# Mutating a minibinder against a Streptomyces zinc finger protein

The surface this binder covered was built mostly from helices, with two stretches of loop alongside them. It mixed exposed aromatic rings and leucines with glutamates, lysines and arginines. It belonged to a DNA-binding phage zinc finger domain-containing protein from Streptomyces.

The target sequence: MREFTNHKAQLTLGVLRAFHLETLNFSGRHPEATLTDFERHLRHRVDALEADLEAKESAAEAAVFTKPLSGPLADPERQRAFKHQESQHPSGTEREAWWQRRAAVLDEIKKQGLAEAQEWECRACGAQVGVACHTAGGRPRKEAHFLRATDAELPYLRAYGLR

The starting binder, a 73-residue miniprotein: ETEREREEYVRDEIENIKDLIRDVAAAPDLSRLQKRLMRRKLLFKLREAKRKGPGSPEVERLERRVRSFVRRL

Predicted starting complex, target first:
């Protein structure tokens, strides 16, 4: 709570300082400008900032999916073979074998993502490096907390066409 | 057996999805990127649960909860 409150106050101060500077700069460049002119200027600046933030977030998301994959899951031949199998519509005993192969790949992706999530301590539960996350009650979790590994599985899922 | 294994998978995935929703609900100040990545993960897990347990009432209830949550997220 204390850290959150202080952080919010620092952000507010930063916003007010930026606004003051915008006012000074605009007034210096346009001494005859009306309040309506300044309002239009601010709208333009807000729109530009929003576009810049969206571009940065889109690039950051793309970077999640371009990170190098690790281990046996990184093999492009394996990825292509799996995607081919996924495009088929098996029946009978072929359907069961298809389910087993799919489940094995999903389990391997889950284990890889969990291992990558465990390279860092969990902020949510305090689990140490190499230790699985736990619930508030202390029971081990099968998946890492969101804050620990928001993006660990996703690149593998995409590489295997499961996304 | 295969059918029992499928039912256990679906049950486990339902609980994992609920845990992820709780994680997001408990995490203030998520970035827009974190929200986008969480939506992708939740929707993927929901699709897998639906494929493994078609027609399951529990999966149908979970789907409504996940889609509502993702919409608000």
């Amino acid at each position: 709570m204390r850290e959150f409150t202080n952080h919010k106050a620092q952000l507010t101060l930063g916003v007010l300082r930026a606004f003051h500077l915008e006012t000074l700069n605009f007034s210096g460049r346009h001494p005859e400008a009306t309040l309506t002119d300044f309002e239009r200027h601010l709208r333009h600046r807000v729109d530009a900032l929003e576009a810049d933030l969206e571009a940065k977030e889109s690039a950051a998301e793309a970077a999640v999916f371009t990170k190098p994959l690790s281990g046996p899951l990184a093999d492009p031949e394996r990825q292509r073979a799996f995607k081919h199998q996924e495009s088929q519509h098996p029946s009978g005993t072929e359907r069961e074998a298809w389910w087993q192969r799919r489940a094995a790949v999903l389990d391997e992706i889950k284990k890889q993502g969990l291992a990558e999530a465990q390279e860092w301590e969990c902020r949510a539960c305090g689990a140490q490096v190499g230790v699985a996350c736990h619930t508030a009650g202390g029971r081990p979790r099968k998946e890492a907390h969101f804050l620990r590994a928001t993006d660990a599985e996703l690149p593998y899922l995409r590489a295997y066409g499961l996304r | 057996e295969t059918e029992r294994e499928r039912e256990e998978y679906v049950r486990d995935e339902i609980e994992n999805i609920k845990d992820l929703i709780r994680d997001v609900a408990a995490a203030p100040d998520l970035s827009r990127l974190q929200k986008r990545l969480m939506r992708r993960k939740l929707l993927f897990k929901l699709r897998e649960a639906k494929r493994k347990g078609p027609g399951s009432p529990e999966v149908e209830r979970l789907e409504r909860r996940v889609r509502s949550f993702v919409r608000r997220l």

Every structure and outcome here reflects a computed view of the interface, and none was measured in a lab. Each design was compared with its parent, the best design up to that point, and all mutations were made in the binder.

## L33F

Under L33F, interaction with the target was predicted to be strongly disfavoured. The leucine, in the binder's second helix, had rested against target A60 and E61. With phenylalanine there, the binder could not be placed reliably, perhaps because the rigid ring fitted poorly against that helix. The starting design remained the parent.

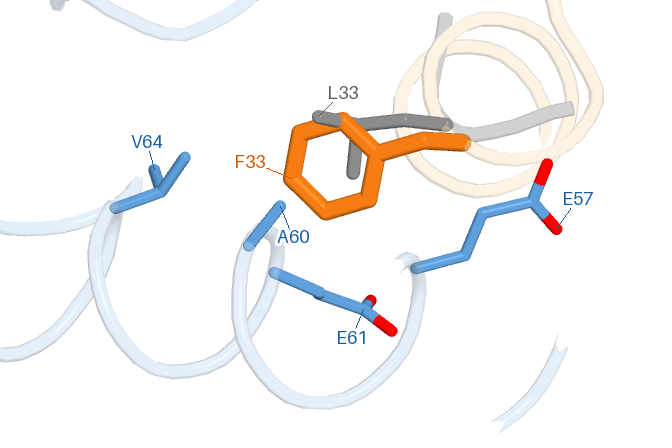
L33F laid onto the parent's pose, with the old side chain gray, the new one orange, and target E57, A60, E61 and V64 blue. The close-ups each come from a single predicted structure, whose polar contacts are dashed; only those that persist from model to model count as bonds in the text.

## Q34Y

If Q34Y was made, predicted binding was far poorer. This second-helix glutamine had leaned on target F146, and the tyrosine version gave no trustworthy complex. Aromatic rings can pair well, but only with enough room and a suitable angle, which may have been missing here.

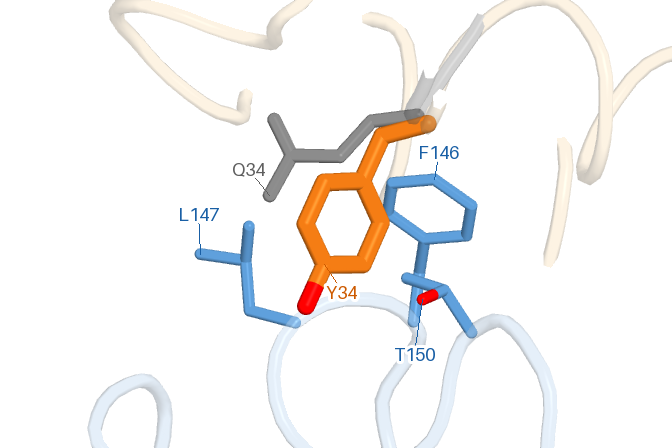
Q34Y overlaid on the parent's pose, near target F146, L147 and T150.

## L30Q/R51M

For L30Q/R51M, the computed call was worse. Binder L30, in the loop before the second helix, had touched target F146, while binder R51, in that helix, sat near the like charge of target R102. The new binding arrangement was uncertain. A polar glutamine may have cost more than removing the repulsion saved, but the two effects could not be separated.

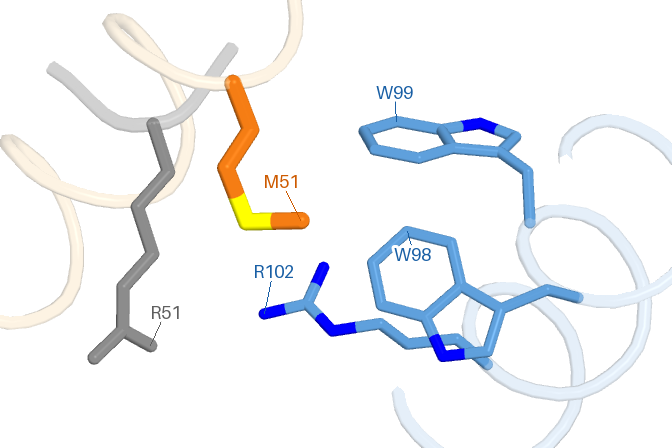
R51M beside target W98, W99 and R102.

## L37V

With L37V in place, the modelled binder fell far short of its parent. The leucine had reached from the second helix to target T150, D151 and L154, and no dependable placement emerged without it. Valine is shorter and less suited to helices, so lost reach or a weaker helix could have been responsible.

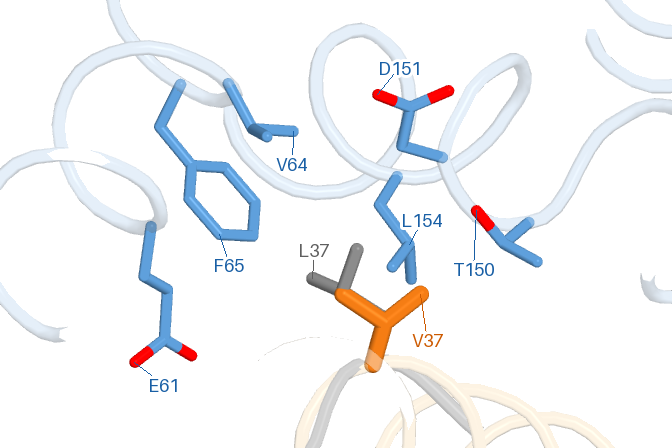
L37V superimposed on the parent's pose, with target F65, T150, D151 and L154.

## K45H

The predicted affinity conferred by K45H roughly equalled the parent's. The second-helix lysine had formed a salt bridge with target E143, which histidine only grazed. The binder also shifted, pairing its R51 with target E86 and taking its E13 away from the like-charged target E143. These changes may have offset the loss, and the lysine was kept.

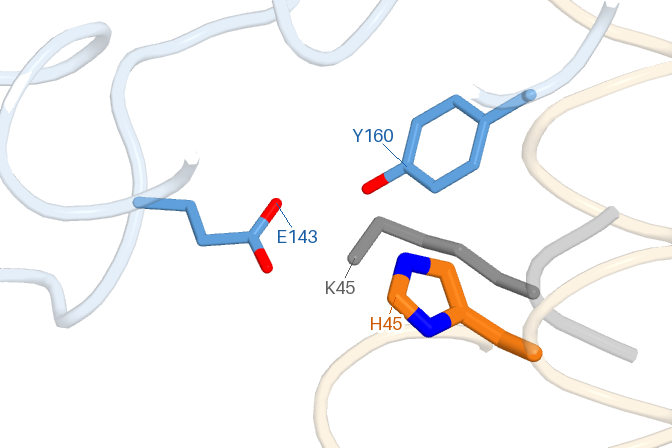
K45H next to target E143 and Y160.

## K52F

Under K52F, the modelled interaction was favoured. Lysine at this second-helix position had lain against target W99. Phenylalanine kept that contact and added target R102 and L106, while binder D19 gained a salt bridge to target R139. A nonpolar side chain plausibly suited this patch better than a positive charge close to an arginine. K52F became the parent.

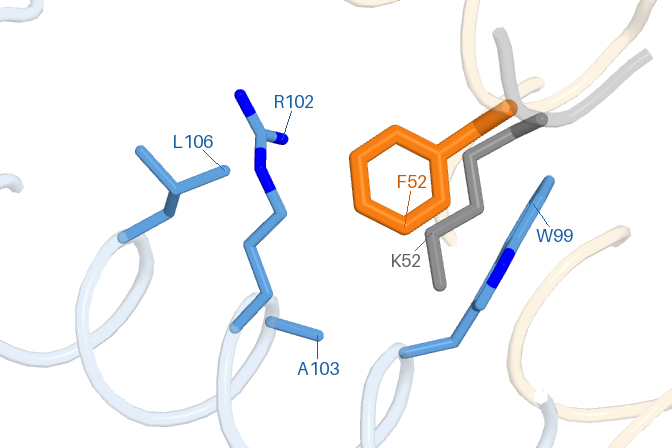
K52F among target W99, R102, A103 and L106.

## R40L

Once R40L was made, binding was expected to be much poorer. The second-helix arginine had made a salt bridge with target E61 and pressed against target F65, despite lying near the positive target R158. Leucine left the binder without a convincing position. The charge pair and long reach probably mattered more than any repulsion, and R40 stayed.

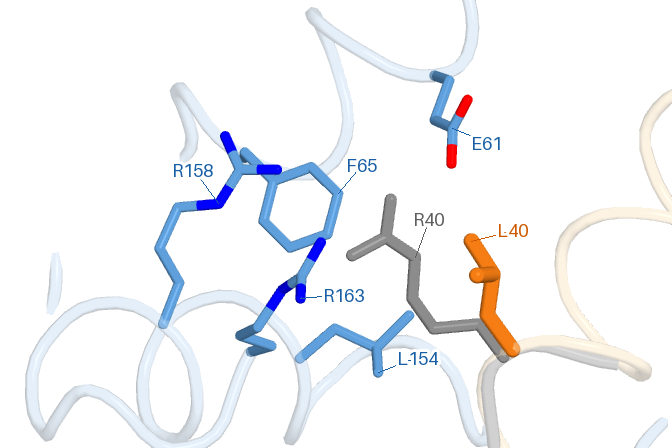
R40L laid onto the parent's pose, near target E61, F65, R158 and R163.

## Y9R

For Y9R, the prediction was no real difference. The tyrosine, in the first helix, had only brushed target L106 and K110. Arginine formed a salt bridge with target D107 and a hydrogen bond to the backbone of target A103. Exposed polar bonds compete with water, which may explain why they brought no benefit. The mutation was not kept.

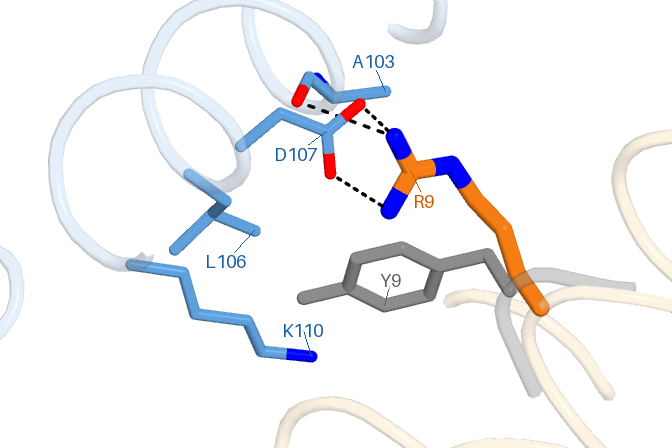
Y9R with target A103, L106, D107 and K110.

## L33H

Carrying L33H, the binder was predicted to underperform its parent. Leucine had contacted target A60 and E61, whereas histidine met E57 and E61, and the salt bridge from binder R32 to target E57 disappeared. Together with L33F, this suggested that flat rings suited the site poorly.

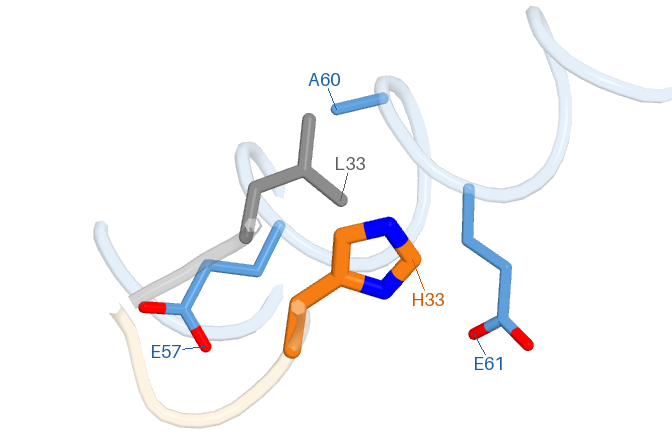
L33H against target E57, A60 and E61.

## E1N

The computed affinity with E1N exceeded the parent's. Neither residue at the binder's N-terminal tip made lasting contact with the target, so local contacts did not explain the result. Elsewhere, binder E48 met target L106 and binder F52 met target A103, while salt bridges to target R139 were lost. E1N joined K52F in the parent.

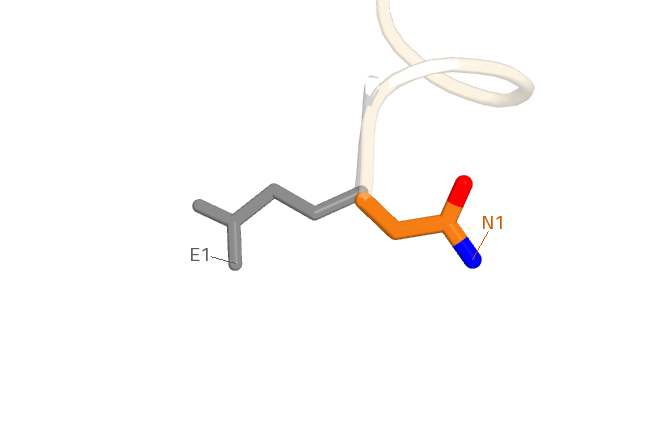
E1N, with no target residue close enough to draw.

## M38A/R51L

Under M38A/R51L, the predicted interaction was more favourable. Both positions lay in the second helix. Alanine preserved methionine's contact with target F146, and binder V24 now reached that ring too. Leucine retained arginine's contact with target W98, made a backbone hydrogen bond to target W99, and removed a positive charge beside target R102.

Less repulsion or a better fit around target F146 could have helped, but neither mutation was tried alone. Both were carried forward.

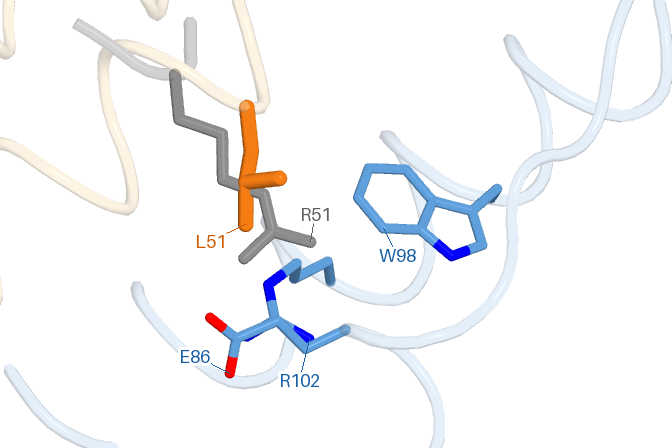
R51L near target E86, W98 and R102.

## L37F/F52Y

If L37F/F52Y was introduced, modelled binding was poorer. Binder position 37 exchanged target F65 and L154 for V64, F146 and L157. At binder position 52, tyrosine kept target W99 and hydrogen-bonded to the backbone of target A103, but lost phenylalanine's contacts with target R102 and L106. Either larger side chain might have disturbed the fit, and both were set aside.

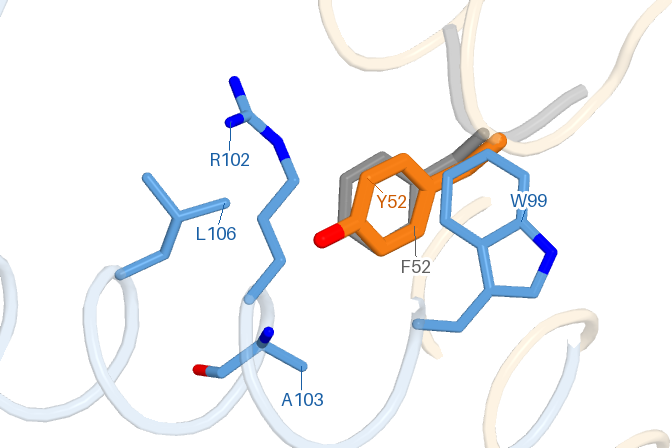
F52Y beside target W99, R102, A103 and L106.

## F44Y

For F44Y, the computed verdict was worse. The second-helix phenylalanine had nestled among target L106, L157, G161 and L162, whereas tyrosine merely skimmed target F82 and L106. Binder L37 also lost target F65. The added hydroxyl was probably hard to accommodate in such nonpolar surroundings, since burying one without a hydrogen-bonding partner is costly.

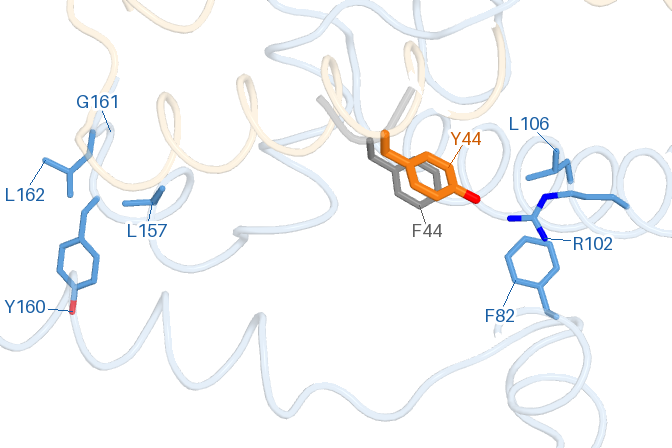
F44Y with target F82, L106, L157, G161 and L162.

## L33I

With L33I in place, the binder appeared to match its parent in predicted binding. Isoleucine held leucine's contacts with target A60 and E61 and added V64 and L157. Given the results for phenylalanine and histidine, the site seemed to prefer a branched aliphatic side chain of about this size. The extra contacts gave no clear advantage, so leucine stayed.

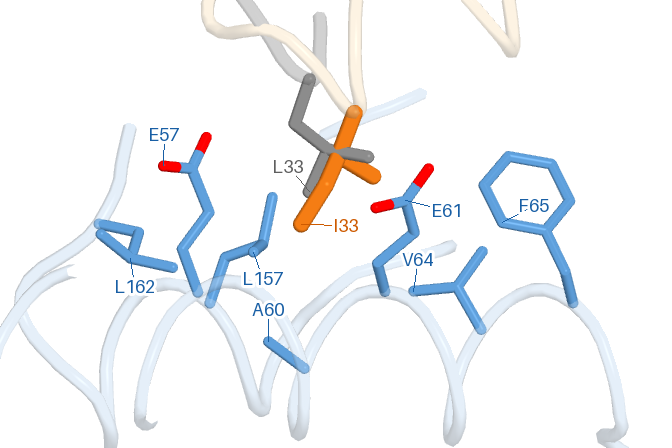
L33I among target A60, E61, V64 and L157.

## F52I

The affinity expected from F52I was about equal to the parent's. Phenylalanine had spanned target W99, R102, A103 and L106, while isoleucine touched only W99. The earlier gain from K52F may therefore have owed more to replacing lysine with something nonpolar than to the ring's broad reach. The parent kept F52.

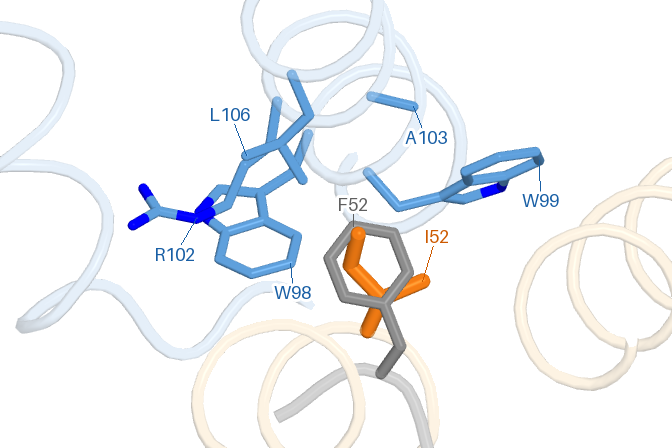
F52I near target W98, W99, R102, A103 and L106.

## E3R/R47I

Under E3R/R47I, the computed interaction was disfavoured. In the first helix, E3R removed a negative charge near target E96 but found no stable partner. In the second, R47I gave up a salt bridge with target E86 and contact with the like-charged target R163, meeting target F65 instead. The binder shifted, and its R36 lost a salt bridge to target E61. The broken charge pairs may have outweighed any relief from repulsion, though neither mutation could be singled out.

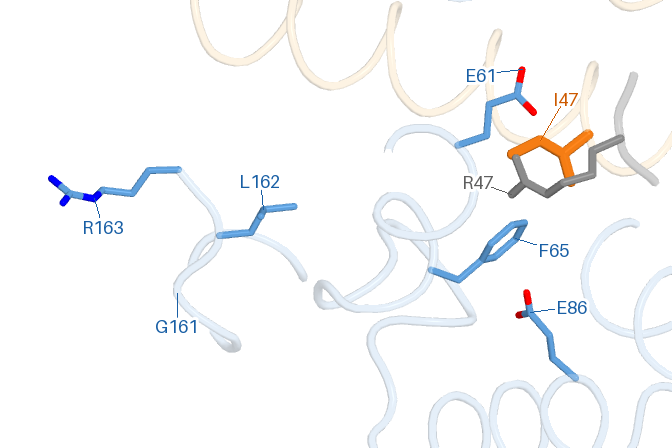
R47I with target E61, F65, E86 and R163.

## N16Y

When N16Y was made, binding was predicted to be comparable. The first-helix asparagine had hydrogen-bonded to target E143, and tyrosine kept the contact without the bond. Binder D23 let go of target R141, H145 and F146 and met L147, while binder D19 took over the salt bridge to target R141. The exchange seemed roughly even, and the parent was unchanged.

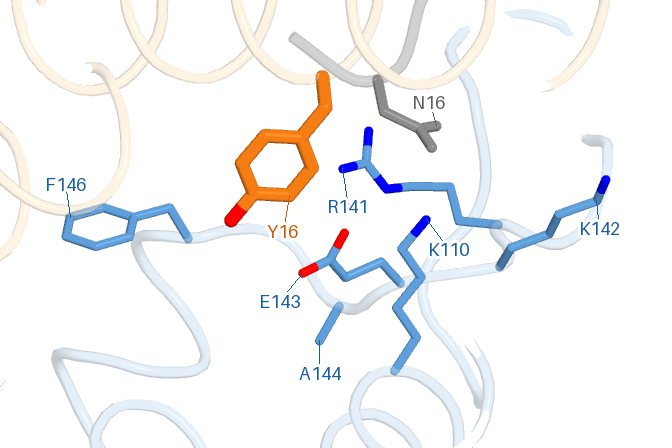
N16Y beside target R141, K142, E143 and F146.

## The best design and what the target wants

The best design carried E1N/M38A/R51L/K52F. It ranked far above the starting binder in the predictions, and its interface was modelled with confidence.

Its sequence: NTEREREEYVRDEIENIKDLIRDVAAAPDLSRLQKRLARRKLLFKLREAKLFGPGSPEVERLERRVRSFVRRL

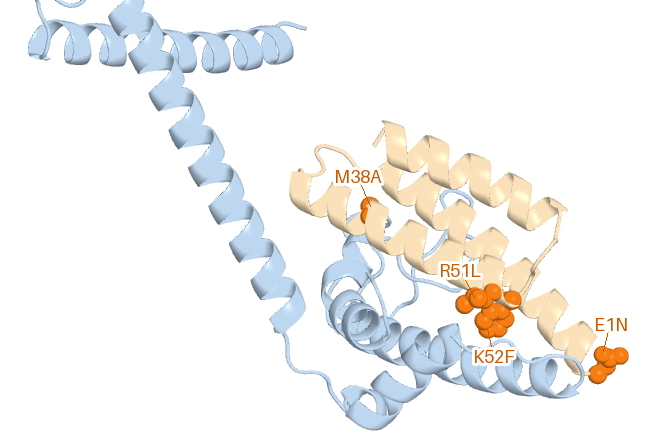
The whole final complex, with the target pale blue, the binder pale orange, and the side chains of E1N/M38A/R51L/K52F as orange spheres.

The predictions favoured a closely fitted nonpolar face on the binder's second helix. Position 33 suited leucine or isoleucine against target A60 and E61, position 37 leucine against target F65 and L154, and position 44 phenylalanine among target L106, L157 and L162. Position 52 accepted phenylalanine or isoleucine beside target W99. Alanine at 38 and leucine at 51, facing target F146 and W98 respectively, were favoured as a pair.

The predictions also favoured keeping binder R40 opposite target E61 and, less certainly, binder R47 opposite target E86. Other polar contacts seemed more negotiable, since mutations at binder positions 9, 16 and 45 changed little. Asparagine was preferred to glutamate at binder position 1, without an evident structural reason.

The binder changes to avoid, by these predictions, were rings at 33, tyrosine at 34 or 44, valine at 37, leucine at 40 and a return to lysine at 52. Added hydrophobicity was no general remedy, and appeared to help where the side chain fitted its patch without displacing an important charge pair.